A patch of exposed leucine, isoleucine and valine, bordered by polar and charged groups, poses a double problem: a binder must cover the greasy surface without burying its neighbours away from water or a partner. Here the patch lies on helices of a phosphotransferase system HPr family protein from Gracilibacillus. Every structure and binding outcome below comes from prediction, and none from measurement.

Target sequence: MKEFKSKTITLNKKLSINEVLSIHLYEKIYSGNIYLLHNHELINTKHLPDLVTFSLLVEEETEIKCVVEGPNPEEALEEVASRMQTTVLDQAL

Starting minibinder, 87 residues: MSIKELFIAELFEMMKEYFAEFKRLVRKYKESGSPRVKREVDRYAISLRKIVIAYGVFEGQVGKKQPTRDELLRMYAEAMRIYKEVQ

Structure prediction before any mutation:
Amino acid sequence: MKEFKSKTITLNKKLSINEVLSIHLYEKIYSGNIYLLHNHELINTKHLPDLVTFSLLVEEETEIKCVVEGPNPEEALEEVASRMQTTVLDQAL
Amino acid sequence: MSIKELFIAELFEMMKEYFAEFKRLVRKYKESGSPRVKREVDRYAISLRKIVIAYGVFEGQVGKKQPTRDELLRMYAEAMRIYKEVQ
Repeated sequence: MKEFKSKTITLNKKLSINEVLSIHLYEKIYSGNIYLLHNHELINTKHLPDLVTFSLLVEEETEIKCVVEGPNPEEALEEVASRMQTTVLDQAL
Repeated sequence: MSIKELFIAELFEMMKEYFAEFKRLVRKYKESGSPRVKREVDRYAISLRKIVIAYGVFEGQVGKKQPTRDELLRMYAEAMRIYKEVQ
């Protein structure tokens, strides 16, 4: 039976395209599902067009609910939260 | 090929798949008049627009015109022409 966990993340800054890529890449290796929820709109981070357009709509200080379905969901939530706040992948691309 | 160029290629493949499905749905709507099918047509029109937007964002990050841009934009223009026929 798959575990569901959620966490509310408050953006410290507007998401850059590199942060979007970082989140998308993590979902590709994660064996479960990672969703973002804002204003009653739920998107699957596996769907790149939805993730990109979602990132264009949300701003600094926006509360986003991250929902994870799968193994080790607490670890996945922490990983997504970390990727929303870092630019380390930017330098690697 | 950069990782961003790989995602541009992914978006182009999605565009081809979604454009084909969009055309199928419009044909189905023209045959049936079904409001449920029309809602799917509308949903796919939105999806095509999202693909174009995402493509443009990644192309801008790469900083050079991608070889698939003209075909992608041609598909979108045709989709919008078709969509207008059923508004």

The binder meets the target with helix 1 (including positions 4 to 18) and helix 2 (including 50 to 61). Each candidate is made from, and compared with, the best design so far, called the parent.

## Candidate 1: L11Y

Binder Leu11, on helix 1, rests against target Leu48 and Pro49. With L11Y, the candidate scores far below the parent. It has no reliable bound pose, so the reason is an inference: tyrosine may be too bulky or polar for this spot.

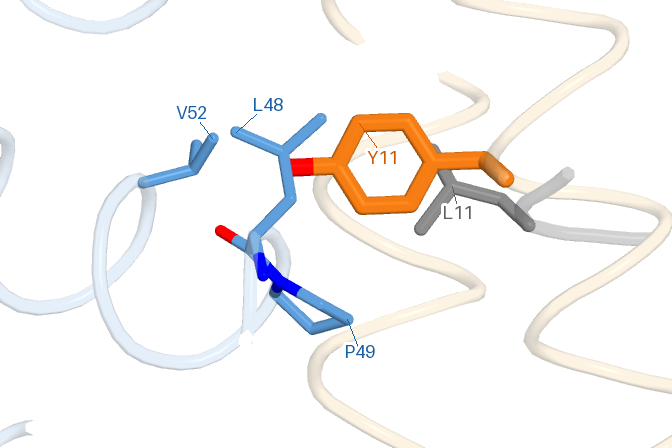
L11Y beside target Leu48, Pro49 and Val52, with the old side chain gray, the new one orange and target residues blue. Each close-up shows one of several predicted models, with close polar atoms joined by dashes; the discussion ignores those that don't recur across predictions.

## Candidate 2: I3F+A54N

Binder Ile3 grazes target Leu25 and Leu93, while Ala54, on helix 2, sits against target Val52. Together the mutations are expected to hurt badly, and the model cannot place the binder with confidence. Asparagine may crowd a close nonpolar contact, but either change could be responsible.

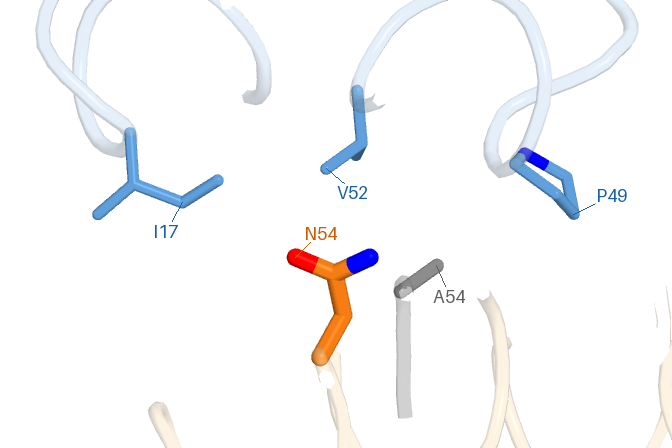
A54N near target Ile17, Pro49 and Val52.

## Candidate 3: F58G

The ring of binder Phe58 spans target Ile17, Leu21, Leu48 and Val52. F58G is far less likely to bind, by the model, and no dependable complex emerges. Glycine probably leaves this hydrophobic surface uncovered and may also loosen helix 2.

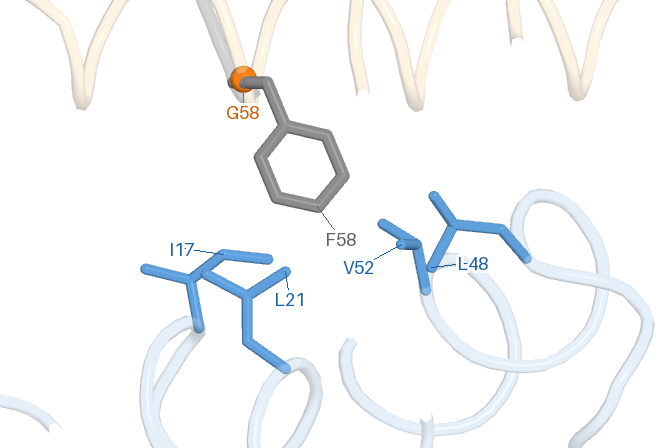
F58G laid onto the parent's pose, with target Ile17, Leu21, Leu48 and Val52.

## Candidate 4: E10Y

Binder Glu10 forms a salt bridge with target Lys28. After E10Y, the modelled interaction gets much weaker and the pose becomes uncertain. Losing the charge pair is one plausible cause, and poor room for the ring is another.

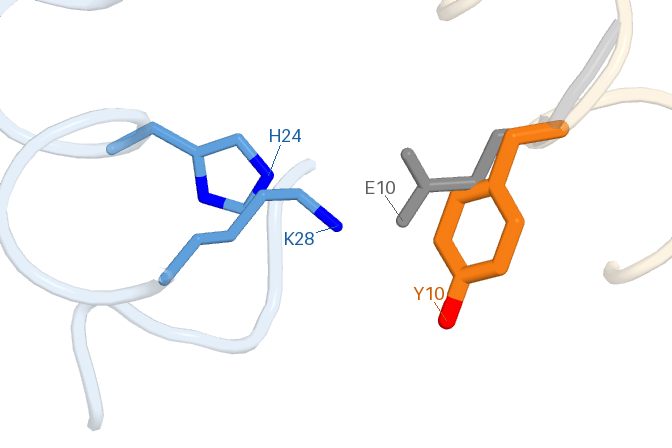
E10Y overlaid on the parent's pose near target His24 and Lys28.

## Candidate 5: F7Q

Binder Phe7 lies among target Leu21, His24, Leu25 and Leu48. F7Q scores far below the parent, without a trustworthy pose. A flexible polar amide is probably a poor substitute for a broad ring among leucines.

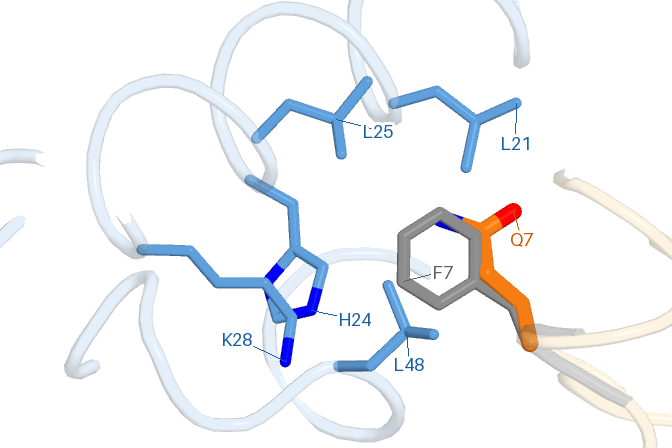
F7Q laid onto the parent's pose among target Leu21, His24, Leu25 and Leu48.

## Candidate 6: Y18M+K50F

Binder Tyr18 hydrogen-bonds to target His47, and binder Lys50 pairs with target Asp50 while touching Thr53. This candidate is much less likely to bind, by the model, and its placement is unresolved. Neither replacement can reproduce the earlier polar interaction, though the two losses cannot be weighed separately here.

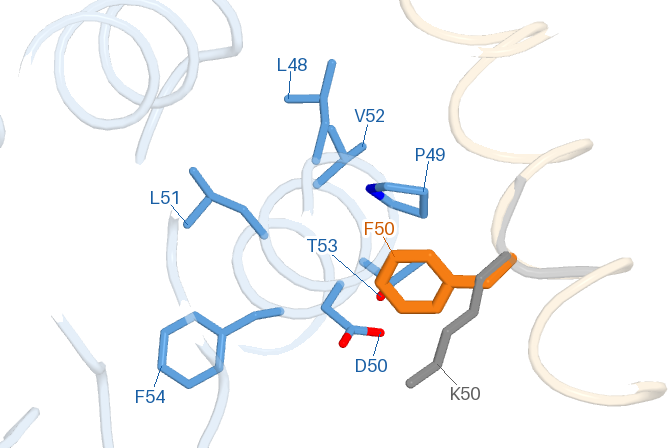
K50F overlaid on the parent's pose near target Pro49, Asp50 and Thr53.

## Candidate 7: I3V+L11E

Binder Ile3 only brushes target Leu25 and Leu93, whereas Leu11 covers target Leu48 and Pro49. The pair of mutations is expected to hurt greatly, leaving no convincing pose. Burying a carboxylate against nonpolar groups is a likely cost, although I3V may contribute.

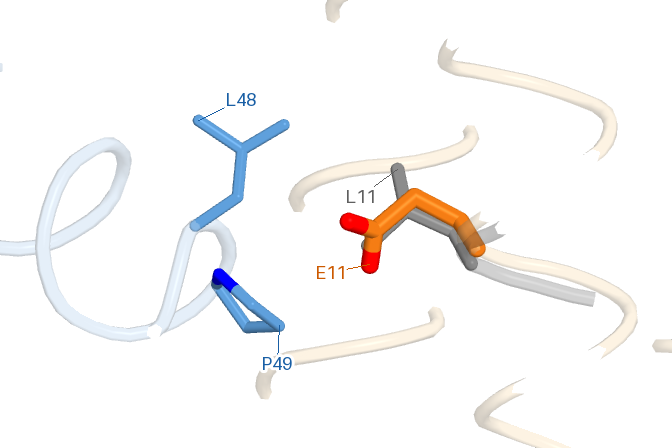
L11E beside target Leu48 and Pro49.

## Candidate 8: I53V+F58Y

On helix 2, Ile53 touches target Thr53, and Phe58 meets target Ile17, Leu21, Leu48 and Val52. The modelled interaction gets far weaker with both mutated, and no arrangement is predicted reliably. The new hydroxyl may lack a partner in the greasy cluster, or valine may cover Thr53 poorly.

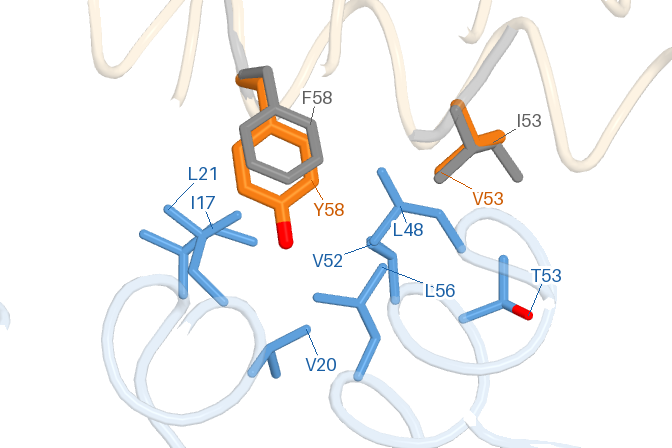
I53V+F58Y laid onto the parent's pose, with target Ile17, Leu21, Leu48, Val52 and Thr53.

## Candidate 9: K4Y+M14E

Binder Lys4 hydrogen-bonds to target Asn18 and leans on Leu21 and Leu93. Binder Met14 contacts target His47 and Pro49. The candidate scores above the parent, and both mutations are carried forward.

Tyr4 keeps the Asn18 hydrogen bond and the Leu21 contact, while Glu14 scarcely reaches Pro49. Elsewhere, binder Ala54 gains target Pro49, binder Leu11 loses target Leu48, and binder Tyr18 loses its bond to target His47. A rigid ring may serve position 4 better than a flexible lysine, but this candidate cannot divide the credit between its mutations.

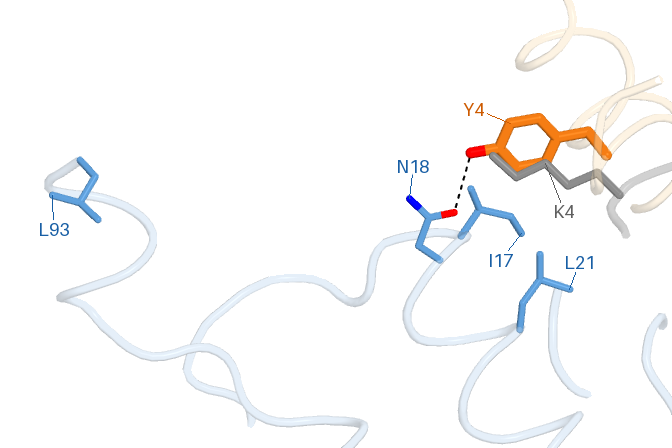
K4Y with target Ile17, Asn18, Leu21 and Leu93.

## Candidate 10: E14D+V57I

Binder Glu14 skims target Pro49, and Val57, on helix 2, nestles against target Ile17 and Val52. These conservative mutations together score far below the parent, with no credible pose. Isoleucine may overfill a snug contact, or aspartate, a poorer helix former, may unsettle helix 1.

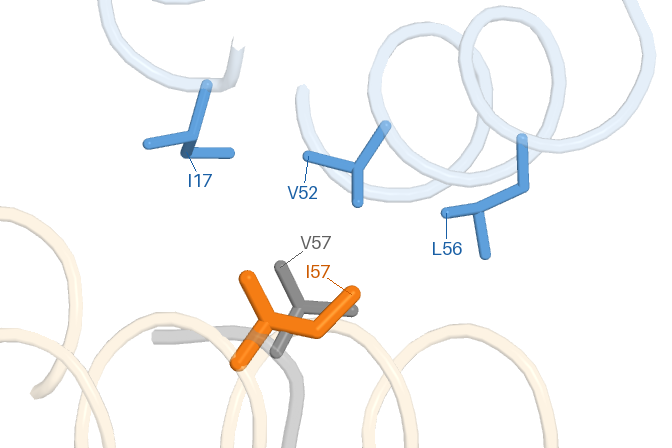
V57I near target Ile17, Val52 and Leu56.

## Candidate 11: F7Y

F7Y adds a hydroxyl to the binder ring that touches target Leu21, His24, Leu25 and Leu48. The mutation is expected to help, and this candidate becomes the parent. Tyr7 retains Leu21, His24 and Leu48 but gives up Leu25. No new hydrogen bond appears, so the contacts do not explain the gain.

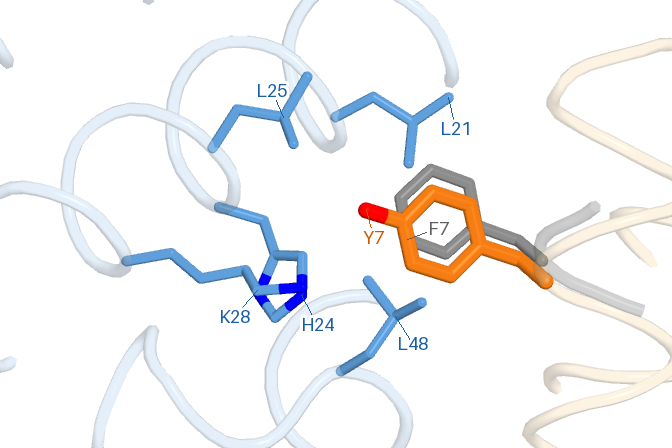
F7Y among target Leu21, His24, Leu25, Lys28 and Leu48.

## Candidate 12: Y7W

Binder Tyr7 now sits against target Leu21, His24 and Leu48. With Y7W, the modelled interaction gets much weaker. Trp7 keeps those neighbours and reaches Leu25 too, so touching more residues need not mean fitting better. The larger ring may sit awkwardly, though the contacts alone do not show this.

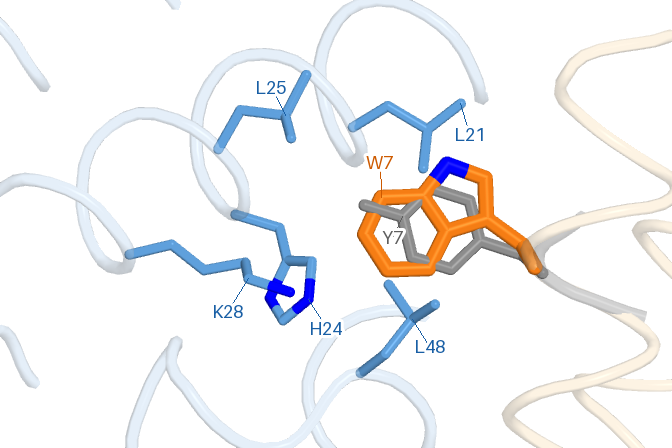
Y7W among target Leu21, His24, Leu25 and Leu48.

## Candidate 13: Y7W+A54L

Binder Tyr7 contacts target Leu21, His24 and Leu48, while binder Ala54 lies against target Pro49 and Val52. The double mutant is far less likely to bind, by the model, and has no settled pose. Leucine may wedge the surfaces apart, but Y7W is already costly alone, so the effect of A54L remains uncertain.

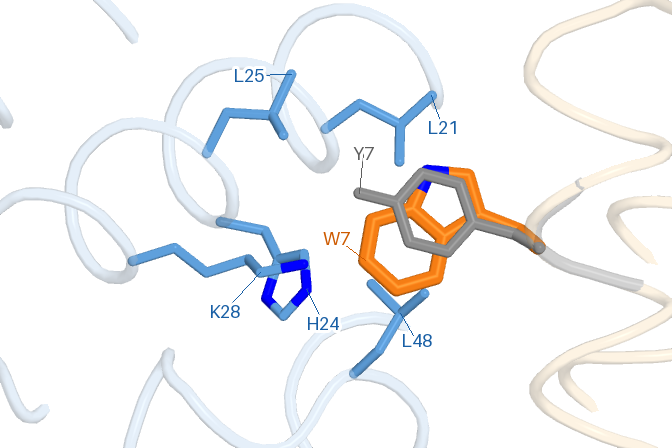
Y7W overlaid on the parent's pose, with target Leu21, His24, Leu25 and Leu48.

## Candidate 14: Y4M+Y7L

Both binder tyrosines touch target Leu21. Tyr4 also hydrogen-bonds to target Asn18, and Tyr7 meets target His24 and Leu48. Replacing both gives a candidate that scores far below the parent.

Met4 keeps Leu21 without the hydrogen bond, and Leu7 keeps Leu21 and Leu48 without His24. The salt bridge from binder Glu10 to target Lys28, absent in the current parent, returns. It apparently cannot make up for what the tyrosines supply.

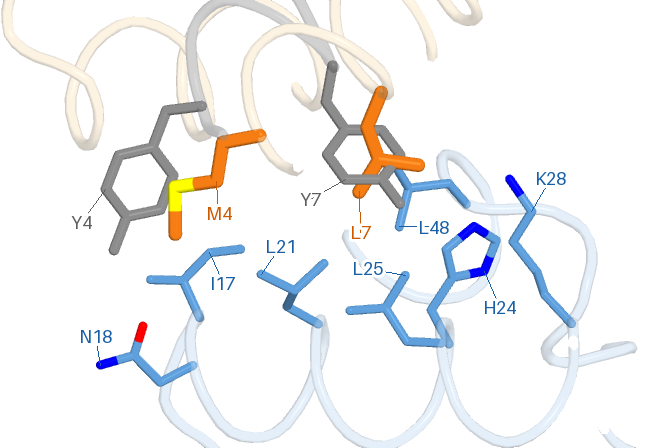
Y4M+Y7L with target Asn18, Leu21, His24 and Leu48.

## Candidate 15: Y4L

Y4L alone replaces the binder side chain that bonds to target Asn18 and covers Leu21. It is expected to hurt. Leu4 makes no hydrogen bond and only grazes Leu21, which suggests that reach and a polar tip, shared by tyrosine and the original lysine, matter here.

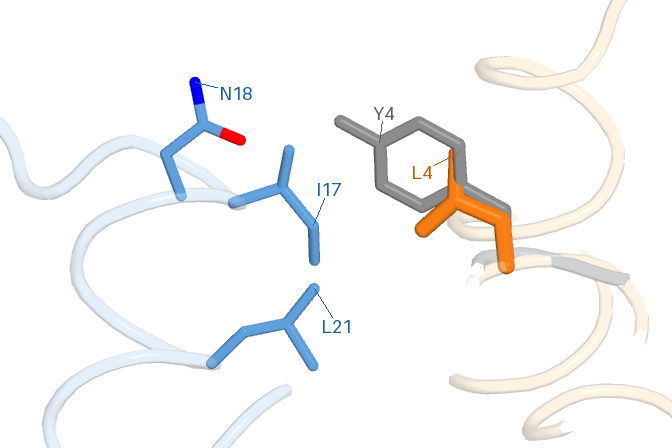
Y4L beside target Ile17, Asn18 and Leu21.

## Candidate 16: F58L

Binder Phe58 still contacts target Ile17, Leu21, Leu48 and Val52. With F58L, the modelled interaction gets stronger, and the mutation is kept. Leu58 touches only Ile17 and Leu21, so added contact is not the explanation. Leucine may fit more easily while preserving hydrophobic cover that glycine lacks.

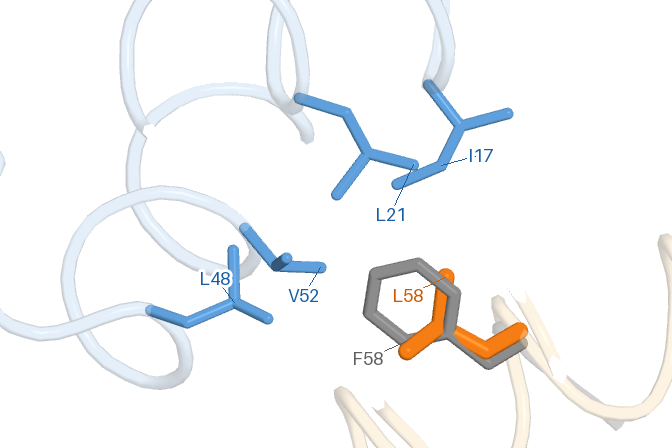
F58L with target Ile17, Leu21, Leu48 and Val52.

## What this target wants

Candidate 16 is the best design overall, carrying K4Y+F7Y+M14E+F58L. It scores far above the starting design, and its interface is predicted with confidence.

Final sequence: MSIYELYIAELFEEMKEYFAEFKRLVRKYKESGSPRVKREVDRYAISLRKIVIAYGVLEGQVGKKQPTRDELLRMYAEAMRIYKEVQ

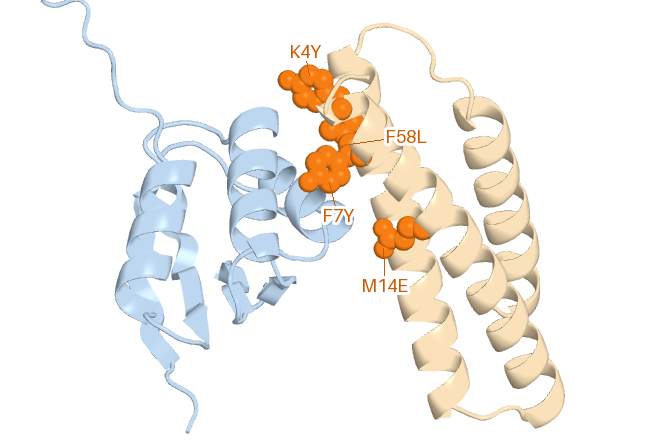
The final complex, with the target pale blue, the binder pale orange and side chains that differ from the start as orange spheres.

On binder helix 1, the predictions favor tyrosine at position 4, reaching target Asn18 and Leu21, and tyrosine at 7, against target Leu21, His24 and Leu48. They also favor keeping Leu11 over target Pro49, and glutamate over tyrosine at 10, although the final interface lacks that salt bridge. The value of Glu14 is never isolated.

On helix 2, they favor a medium-sized hydrophobic residue at 58, with leucine against target Ile17 and Leu21. Less certainly, since these positions change only in pairs, they favor small Ala54 against target Pro49 and Val52, Val57 against target Ile17 and Val52, Ile53 on target Thr53, and positive Lys50 opposite target Asp50. Binder Ile51 and Gln61 touch target Pro49 and Ile17 respectively, but go untested.

The predictions disfavor leucine at 4, glutamine or tryptophan at 7, tyrosine at 11 and glycine at 58. Overall, they favor closely fitted nonpolar side chains over the patch, with polar groups where they can reach a partner or water.